Student: What is the target?

Tutor: It is a plasmid stabilization system protein from Cyanophyceae, possibly just one domain of it. The site combines helical surface, both hydrophobic and charged, with neighboring strand residues.

Student: The target sequence is: MTYKVLITPEAELDLEDAYNWYEQQIMGLGSEFIRVVDASFSAIQRNLFACPNIHQQVRKKLIRKFPYGLLYIIDDVRRYRVFGL

The starting nanobody, numbered sequentially along its chain, is: QVQLQESGGGLVQAGGSLRLSCATSTHLSNLKAVAWFRQAPGKEREFVAVLRISIGFTDYANSVKNRFTISRDNAKNTVYLQMNSLKPEDTAVYYCAAASRMLGYSDTENYGNWGQGTQVTVSS

Co-folded model of the target and the binder:
């Protein structure tokens, strides 16, 4: 895959918020969350079109083990945008 | 433009320890993440460890897990890599880098600022 990625500030804040919440529940759980999300992000990079559209151009990659999904759009300019959890 | 300077490399016997330093030109709170990568001769630069500054998240390459520890000293604007139980396969130039985002932290393309590197040589 040669598409370039843009990650929105809102998605970054969502990740930090979830990390902090999970770490408050069990020490180390927030770290596991970030590692699993990063693995899902890597899977998106390997196959941008594997996840179906859930609404218009928005696609969702489900996060293993956790009740979250990565929301992204594939741009016409060989770029994709990660914009939410 | 943040400047990064590695130090602490050298020659060490297998089984030994070494601590690398990454001094930054700015307060660490101005950075999102600092990571260590390494490059052995003839190989691509590979991920070693990452520290997310704002949330304290760390992660490690499997090959160094439980042997290496990333840490920081905010007063000195410095990030460290403590390397224990060193092996000949740890021989490489070690680079520190600063990232602007959380995801993709093991990919060199996600890092915009790099140090010059410090050589670590582990003899058998």
């Amino acid at each position: 895959m040669t598409y370039k990625v843009l990650i929105t500030p809102e998605a970054e804040l969502d990740l930090e918020d979830a990390y902090n919440w999970y770490e408050q529940q069990i020490m180390g759980l927030g770290s596991e969350f970030i590692r699993v999300v990063d693995a899902s992000f890597s899977a998106i990079q390997r196959n941008l079109f594997a996840c179906p559209n859930i609404h218009q151009q928005v696609r969702k990659k489900l996060i293993r083990k956790f009740p979250y999904g990565l929301l992204y759009i594939i741009d016409d300019v060989r770029r994709y945008r990660v914009f939410g959890l | 433009q943040v400047q990064l300077q590695e130090s602490g490399g050298g020659l060490v016997q297998a089984g030994g320890s070494l601590r690398l330093s990454c001094a930054t030109s700015t307060h660490l709170s101005n950075l999102k993440a600092v990571a260590w990568f390494r490059q052995a001769p003839g190989k691509e630069r590979e991920f070693v460890a990452v520290l997310r500054i704002s949330i304290g998240f760390t992660d490690y390459a499997n090959s160094v897990k439980n042997r290496f520890t990333i840490s920081r000293d905010n007063a000195k604007n410095t990030v460290y890599l403590q390397m224990n139980s060193l092996k000949p396969e740890d021989t490489a130039v070690y680079y520190c880098a600063a990232a602007s985002r959380m995801l993709g932290y093991s990919d060199t393309e996600n890092y915009g600022n790099w140090g010059q590197g410090t050589q670590v040589t582990v003899s058998s």

How do they meet?

Tutor: All structures and binding outcomes here are computational estimates, not measurements. In the binder's CDR2, Ser54, Ile55, Phe57 and Asp59 cover target Glu16, Tyr19, Ser31, Ile34 and Arg35. CDR3 residues 101 to 105 span target Val5, Ile7, Glu12, Leu15, Glu16, Val37, Asp38 and Phe41. Each round changes the binder, starting from the current lead.

Student: What does Ser100→Lys do?

Tutor: It is predicted to be helpful and becomes the current lead. Neither side chain at this CDR3 position steadily touches the target, so the effect may be indirect. Binder Ile55 gains packing on target Ile34 and Arg101 on Val5, while Met102 leaves Glu16.

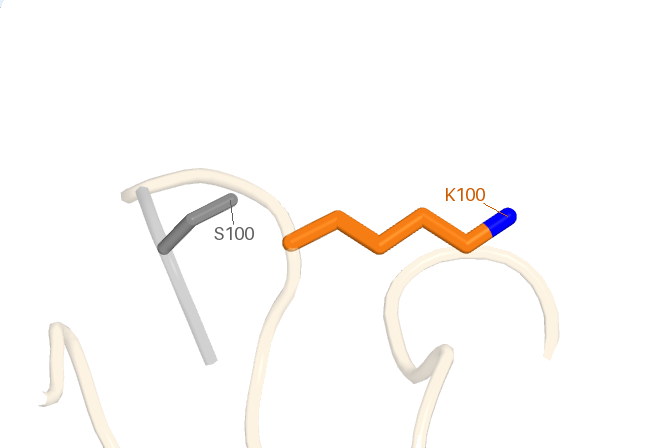
Ser100→Lys has no target residue near enough to draw; close-ups show old side chains in gray, new ones in orange and target residues in blue. Dashes in these pictures mark polar contacts in a single prediction; the text counts only contacts that most of the models share.

Student: And Lys32→Ser + Gly56→Lys + Tyr105→Phe?

Tutor: Predicted affinity is far lower, with no reliable binding arrangement. Serine cannot make the salt bridge from CDR1's Lys32 to target Glu12, and lysine adds bulk in CDR2 near target Tyr19. Position 105, against target Asp38, loses its hydroxyl. The blame cannot be divided.

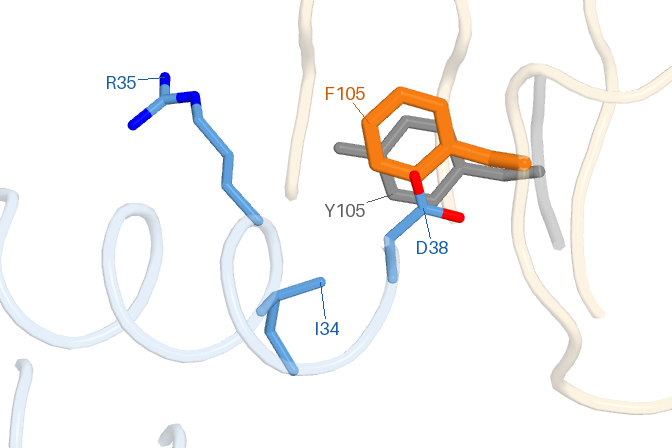
Tyr105→Phe is shown with target Ile34, Arg35 and Asp38.

Student: How about Ala99→Ser?

Tutor: That is expected to reduce affinity. This CDR3 position has no steady target contact, but contacts with target Glu12 shift. Binder Lys32 loses its salt bridge, and Met102 trades packing for a backbone hydrogen bond. The added hydroxyl may nudge the loop.

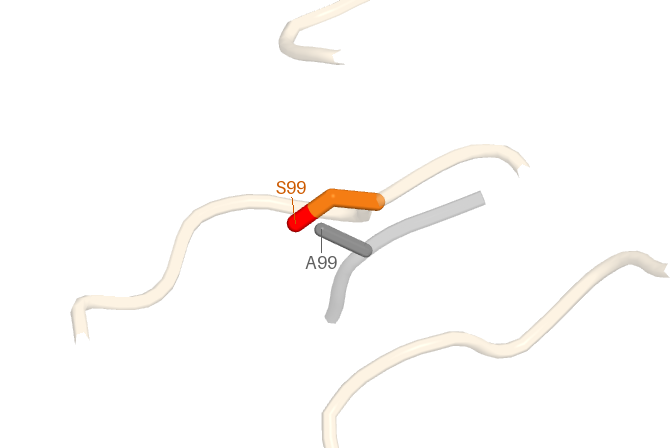
Ala99→Ser appears with no target residue close enough to draw.

Student: What about Lys32→Asn + Gly56→Leu + Asp107→Arg?

Tutor: The set is predicted to be harmful. Neutral Asn32 only grazes target Glu12, and Leu56 finds no steady partner. In CDR3, Arg107 reaches target Ser42 and Gln45, and Ser106 hydrogen-bonds to Asp38. However, binder Arg101 leaves target Val5, and Leu103 leaves Val37 and Asp38. The new contacts apparently do not repay the losses.

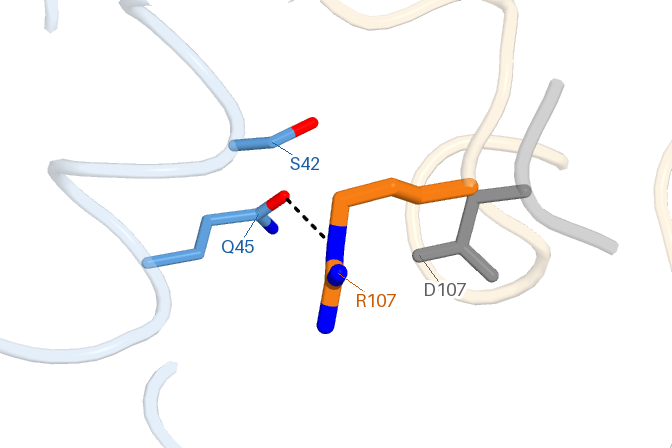
Asp107→Arg is shown with target Ser42 and Gln45.

Student: What happens with Ile55→Tyr?

Tutor: Predicted affinity is about the same, so the current lead stays. The ring still lies against target Glu16, Tyr19 and Ile34, suggesting room for an aromatic group. The backbone hydrogen bond to Tyr19 disappears, as does binder Ser54's bond to Glu16, without evident cost.

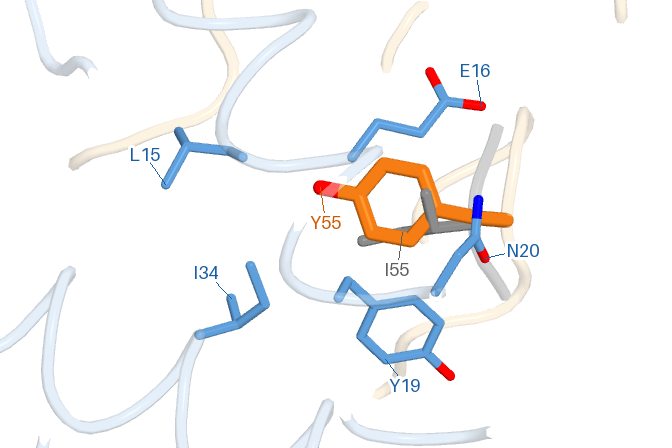
Ile55→Tyr is drawn with target Leu15, Glu16, Tyr19, Asn20 and Ile34.

Student: And Ser106→Gly?

Tutor: It is predicted to be harmless, but is not kept. Neither residue at this CDR3 position holds a steady target contact. Binder Ile55 slips off target Ile34 and Leu103 off Asp38, so those contacts seem individually dispensable.

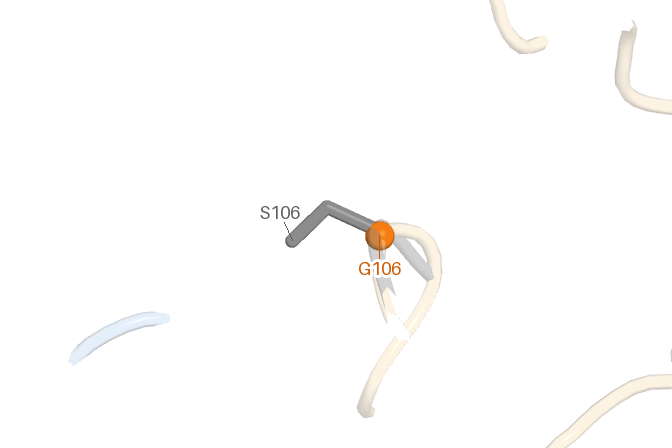
Ser106→Gly has no target residue within drawing range.

Student: What does Ile55→Leu do?

Tutor: It is expected to reduce affinity sharply, and the complex has no dependable placement. Isoleucine fits against target Glu16, Tyr19 and Ile34. Leucine is equally large but branches farther from the backbone, so shape may matter. Since tyrosine is tolerated, the contacts do not explain so large a drop.

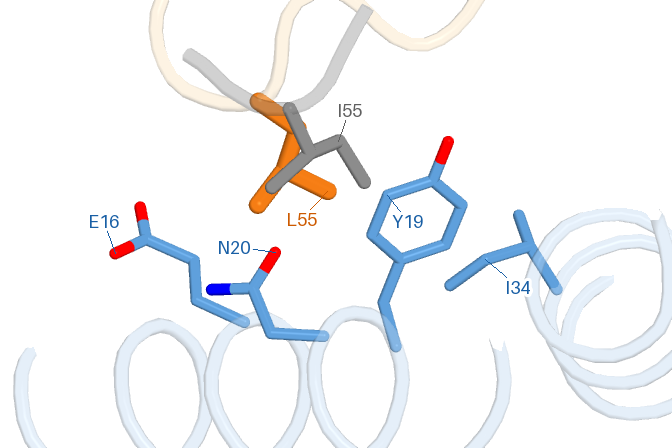
Ile55→Leu is shown with target Glu16, Tyr19, Asn20 and Ile34.

Student: How does Ser54→Thr + Phe57→Pro + Tyr105→Gln fare?

Tutor: Predicted affinity is lower. Thr54 touches target Glu16 without hydrogen-bonding, Pro57 retains Ser31, Ile34 and Arg35, and Gln105 lets go of Asp38. Binder Arg52 gains a salt bridge to Asp38, while Ile55 loses its backbone bond to target Tyr19. Removing two aromatic rings may weaken packing, but no change is isolated.

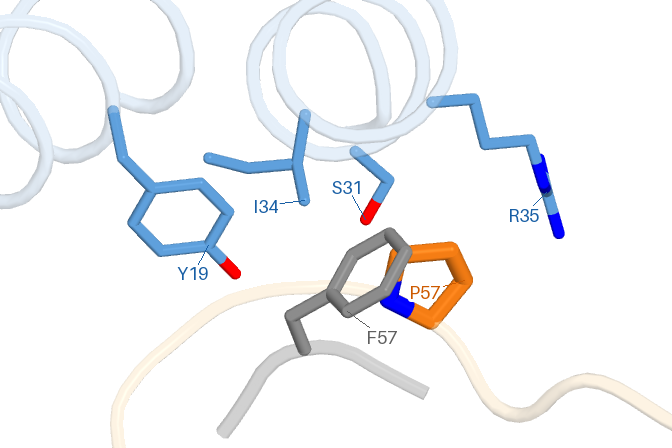
Phe57→Pro is drawn with target Tyr19, Ser31, Ile34 and Arg35.

Student: And Ser54→Tyr?

Tutor: This change is predicted to be harmful. The ring rests on target Glu16 in place of serine's hydrogen bond. Binder Phe57 gains target Tyr19, while Ile55 loses Ile34. Because Ile55→Tyr sheds the same hydrogen bond harmlessly, bulk at position 54 may be part of the problem.

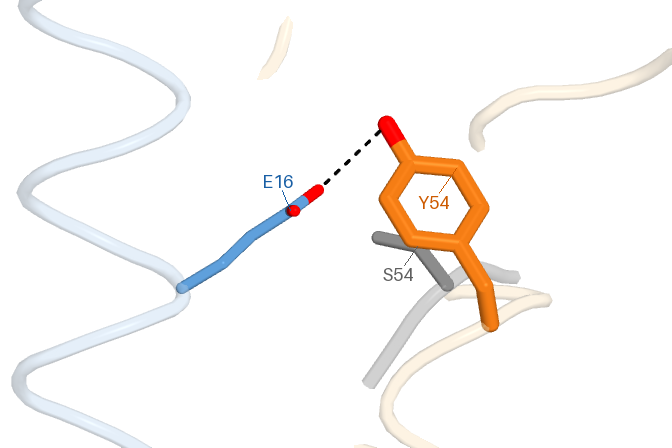
Ser54→Tyr is shown beside target Glu16.

Student: What about Ser29→Asn + Tyr105→Phe + Ser106→Lys?

Tutor: Together they are expected to reduce affinity. Asn29 in CDR1 has no steady target contact, Phe105 preserves the packing and backbone bond to target Asp38, and Lys106 only brushes that acid. These contacts offer no clear cause.

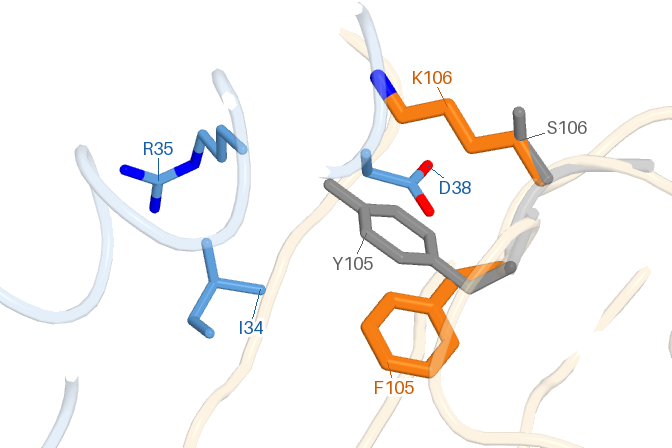
Tyr105→Phe and Ser106→Lys appear with target Ile34, Arg35 and Asp38.

Student: And Ser54→Asn?

Tutor: Predicted affinity is essentially unchanged, so the current lead stands. Asparagine keeps the hydrogen bond to target Glu16, and binder Met102 regains packing there. A compact hydrogen-bond donor seems to suit this carboxylate.

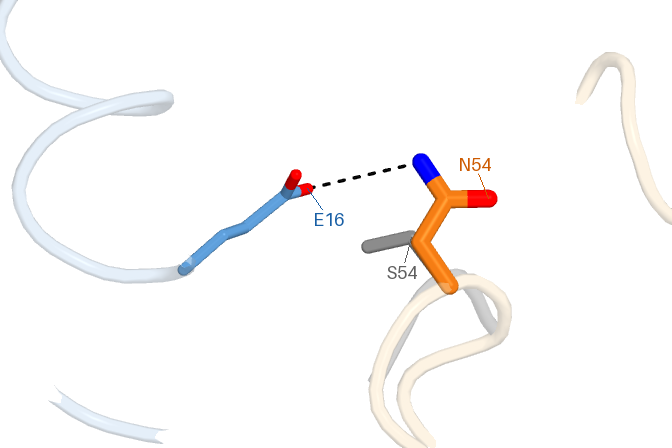
Ser54→Asn is shown beside target Glu16.

Student: What comes of Leu28→Ile + Arg52→Leu + Ala99→Ser?

Tutor: The combination is expected to enhance affinity and becomes the current lead. Ile28 in CDR1 and Ser99 have no steady target contact, while Leu52 in CDR2 just grazes target Ile34. Binder Met102 gains packing on target Leu15 and Glu16 and a backbone bond to Glu12. Meanwhile Lys32 loses its salt bridge, Arg101 leaves target Val5, and Leu103 leaves Val37.

Removing a charge near hydrophobic Leu15 and Ile34 may help, but that is not isolated. Ala99→Ser alone is predicted to be harmful, so either its partners outweigh it or its effect depends on them.

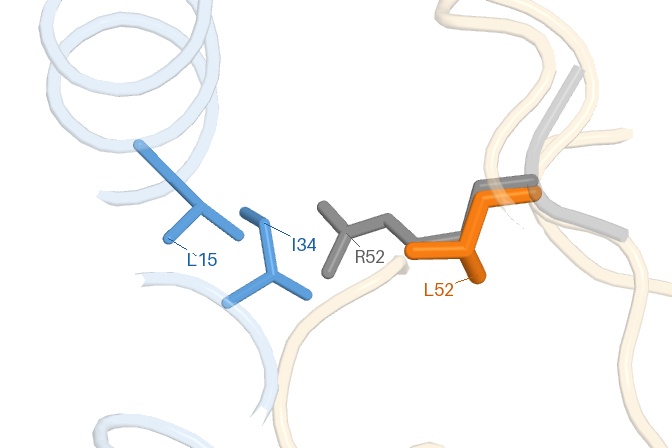
Arg52→Leu is drawn with target Leu15 and Ile34.

Student: How about Phe57→Leu + Gly104→Val + Glu109→Tyr?

Tutor: They are predicted to be very harmful, leaving no trustworthy binding geometry. Position 57 loses the ring covering target Ser31, Ile34 and Arg35. In CDR3, valine may crowd target Asp38 and Phe41 or restrict a turn that glycine allows. Tyrosine replaces a glutamate that only skims target Thr2 and Gln45. Any of these could contribute.

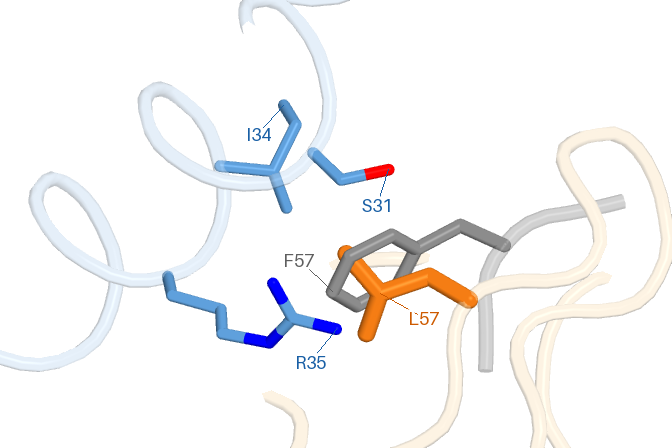
Phe57→Leu is shown with target Ser31, Ile34 and Arg35.

Student: What does Arg101→Leu do?

Tutor: Predicted affinity is higher, making this the current lead. Arginine touches target Ile7, whereas leucine packs against both Val5 and Ile7. A nonpolar side chain plausibly suits this hydrophobic strand better than a charged one. Binder Lys32 recovers its salt bridge and Leu103 regains target Val37 and Asp38, although Leu103 leaves Ala11, and it and Met102 lose backbone bonds to Glu12.

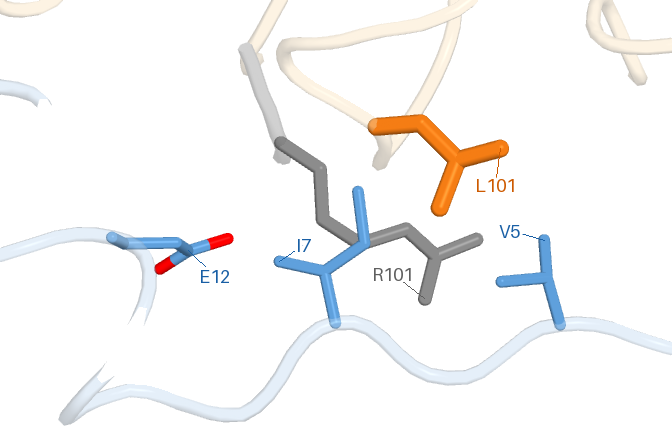
Arg101→Leu is drawn with target Val5, Ile7 and Glu12.

Student: And Leu101→Arg + Tyr105→Phe + Ser106→Lys?

Tutor: Predicted affinity is lower. Arg101 touches target Val5 and Ile7 and hydrogen-bonds to Val5's backbone. Phe105 keeps target Asp38 and adds Ile34, while Lys106 makes only glancing contact with Asp38. Extra contacts need not mean a better interface. Returning a charge to the hydrophobic patch may cost something, though the other two changes also appear in an earlier unfavorable set.

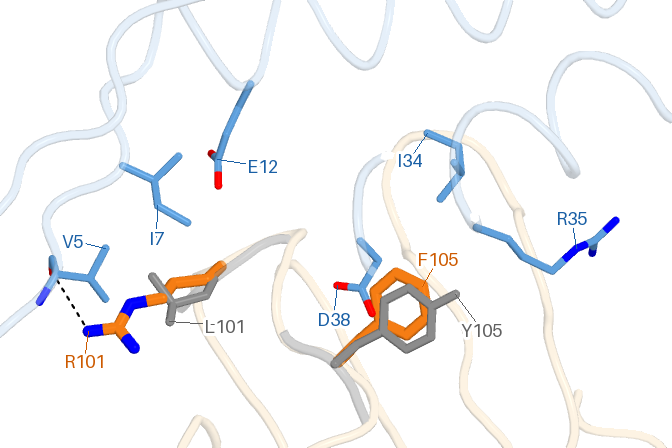
Tyr105→Phe and Leu101→Arg appear with target Val5, Ile7, Glu12, Ile34, Arg35 and Asp38.

Student: What about Leu103→Val?

Tutor: It is expected to reduce affinity greatly. Leucine spans target Ile7, Leu15, Val37, Asp38 and Phe41, while the shorter valine reaches only Ile7 and Phe41, probably leaving a hydrophobic pocket underfilled. Binder Leu101 also loses target Ile7, and Asn110 its hydrogen bond to Gln45. A new bond from binder Ser106 to Asp38 does not appear to compensate.

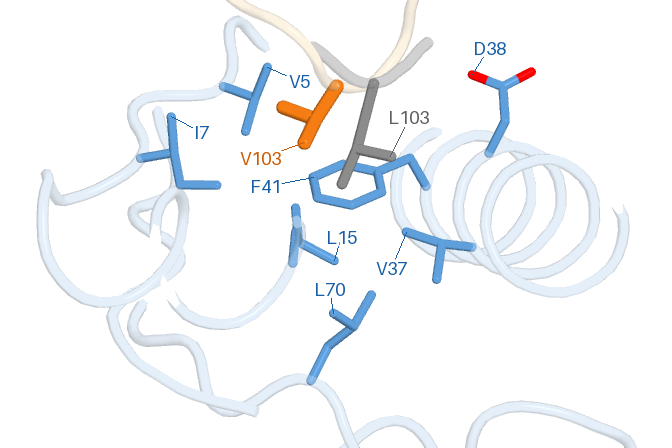
Leu103→Val is shown with target Val5, Ile7, Leu15, Val37, Asp38, Phe41 and Leu70.

Student: Which design is best overall?

Tutor: The one carrying Leu28→Ile + Arg52→Leu + Ala99→Ser + Ser100→Lys + Arg101→Leu. Its predicted affinity is far higher than the starting nanobody's, and its interface is modelled with confidence.

Its sequence is: QVQLQESGGGLVQAGGSLRLSCATSTHISNLKAVAWFRQAPGKEREFVAVLLISIGFTDYANSVKNRFTISRDNAKNTVYLQMNSLKPEDTAVYYCAASKLMLGYSDTENYGNWGQGTQVTVSS

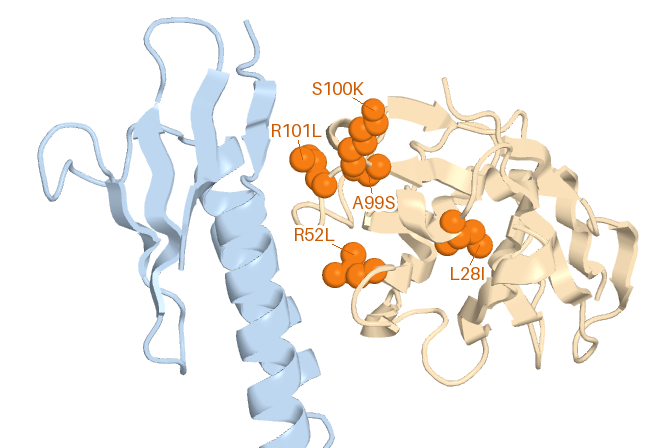
The final complex shows the target in pale blue, the binder in pale orange and side chains that differ from the start as orange spheres.

Student: So what does this target want from a binder?

Tutor: The predictions favor a hydrophobic CDR3 core: Leu103 reaching among target Ile7, Leu15, Val37 and Phe41, Leu101 on Val5 and Ile7, and Met102 across Glu12, Leu15 and Glu16. In CDR2, they favor serine or asparagine at 54 facing target Glu16, and isoleucine or tyrosine at 55 against Tyr19. Lys100 appears to help indirectly.

The best design also keeps Phe57 over target Ile34 and Arg35, Lys32 paired with Glu12, and the Gly104 and Tyr105 backbones bonded to Asp38, though these positions are only changed in groups. The predictions argue against shortening Leu103, arginine at 101, tyrosine at 54 and leucine at 55.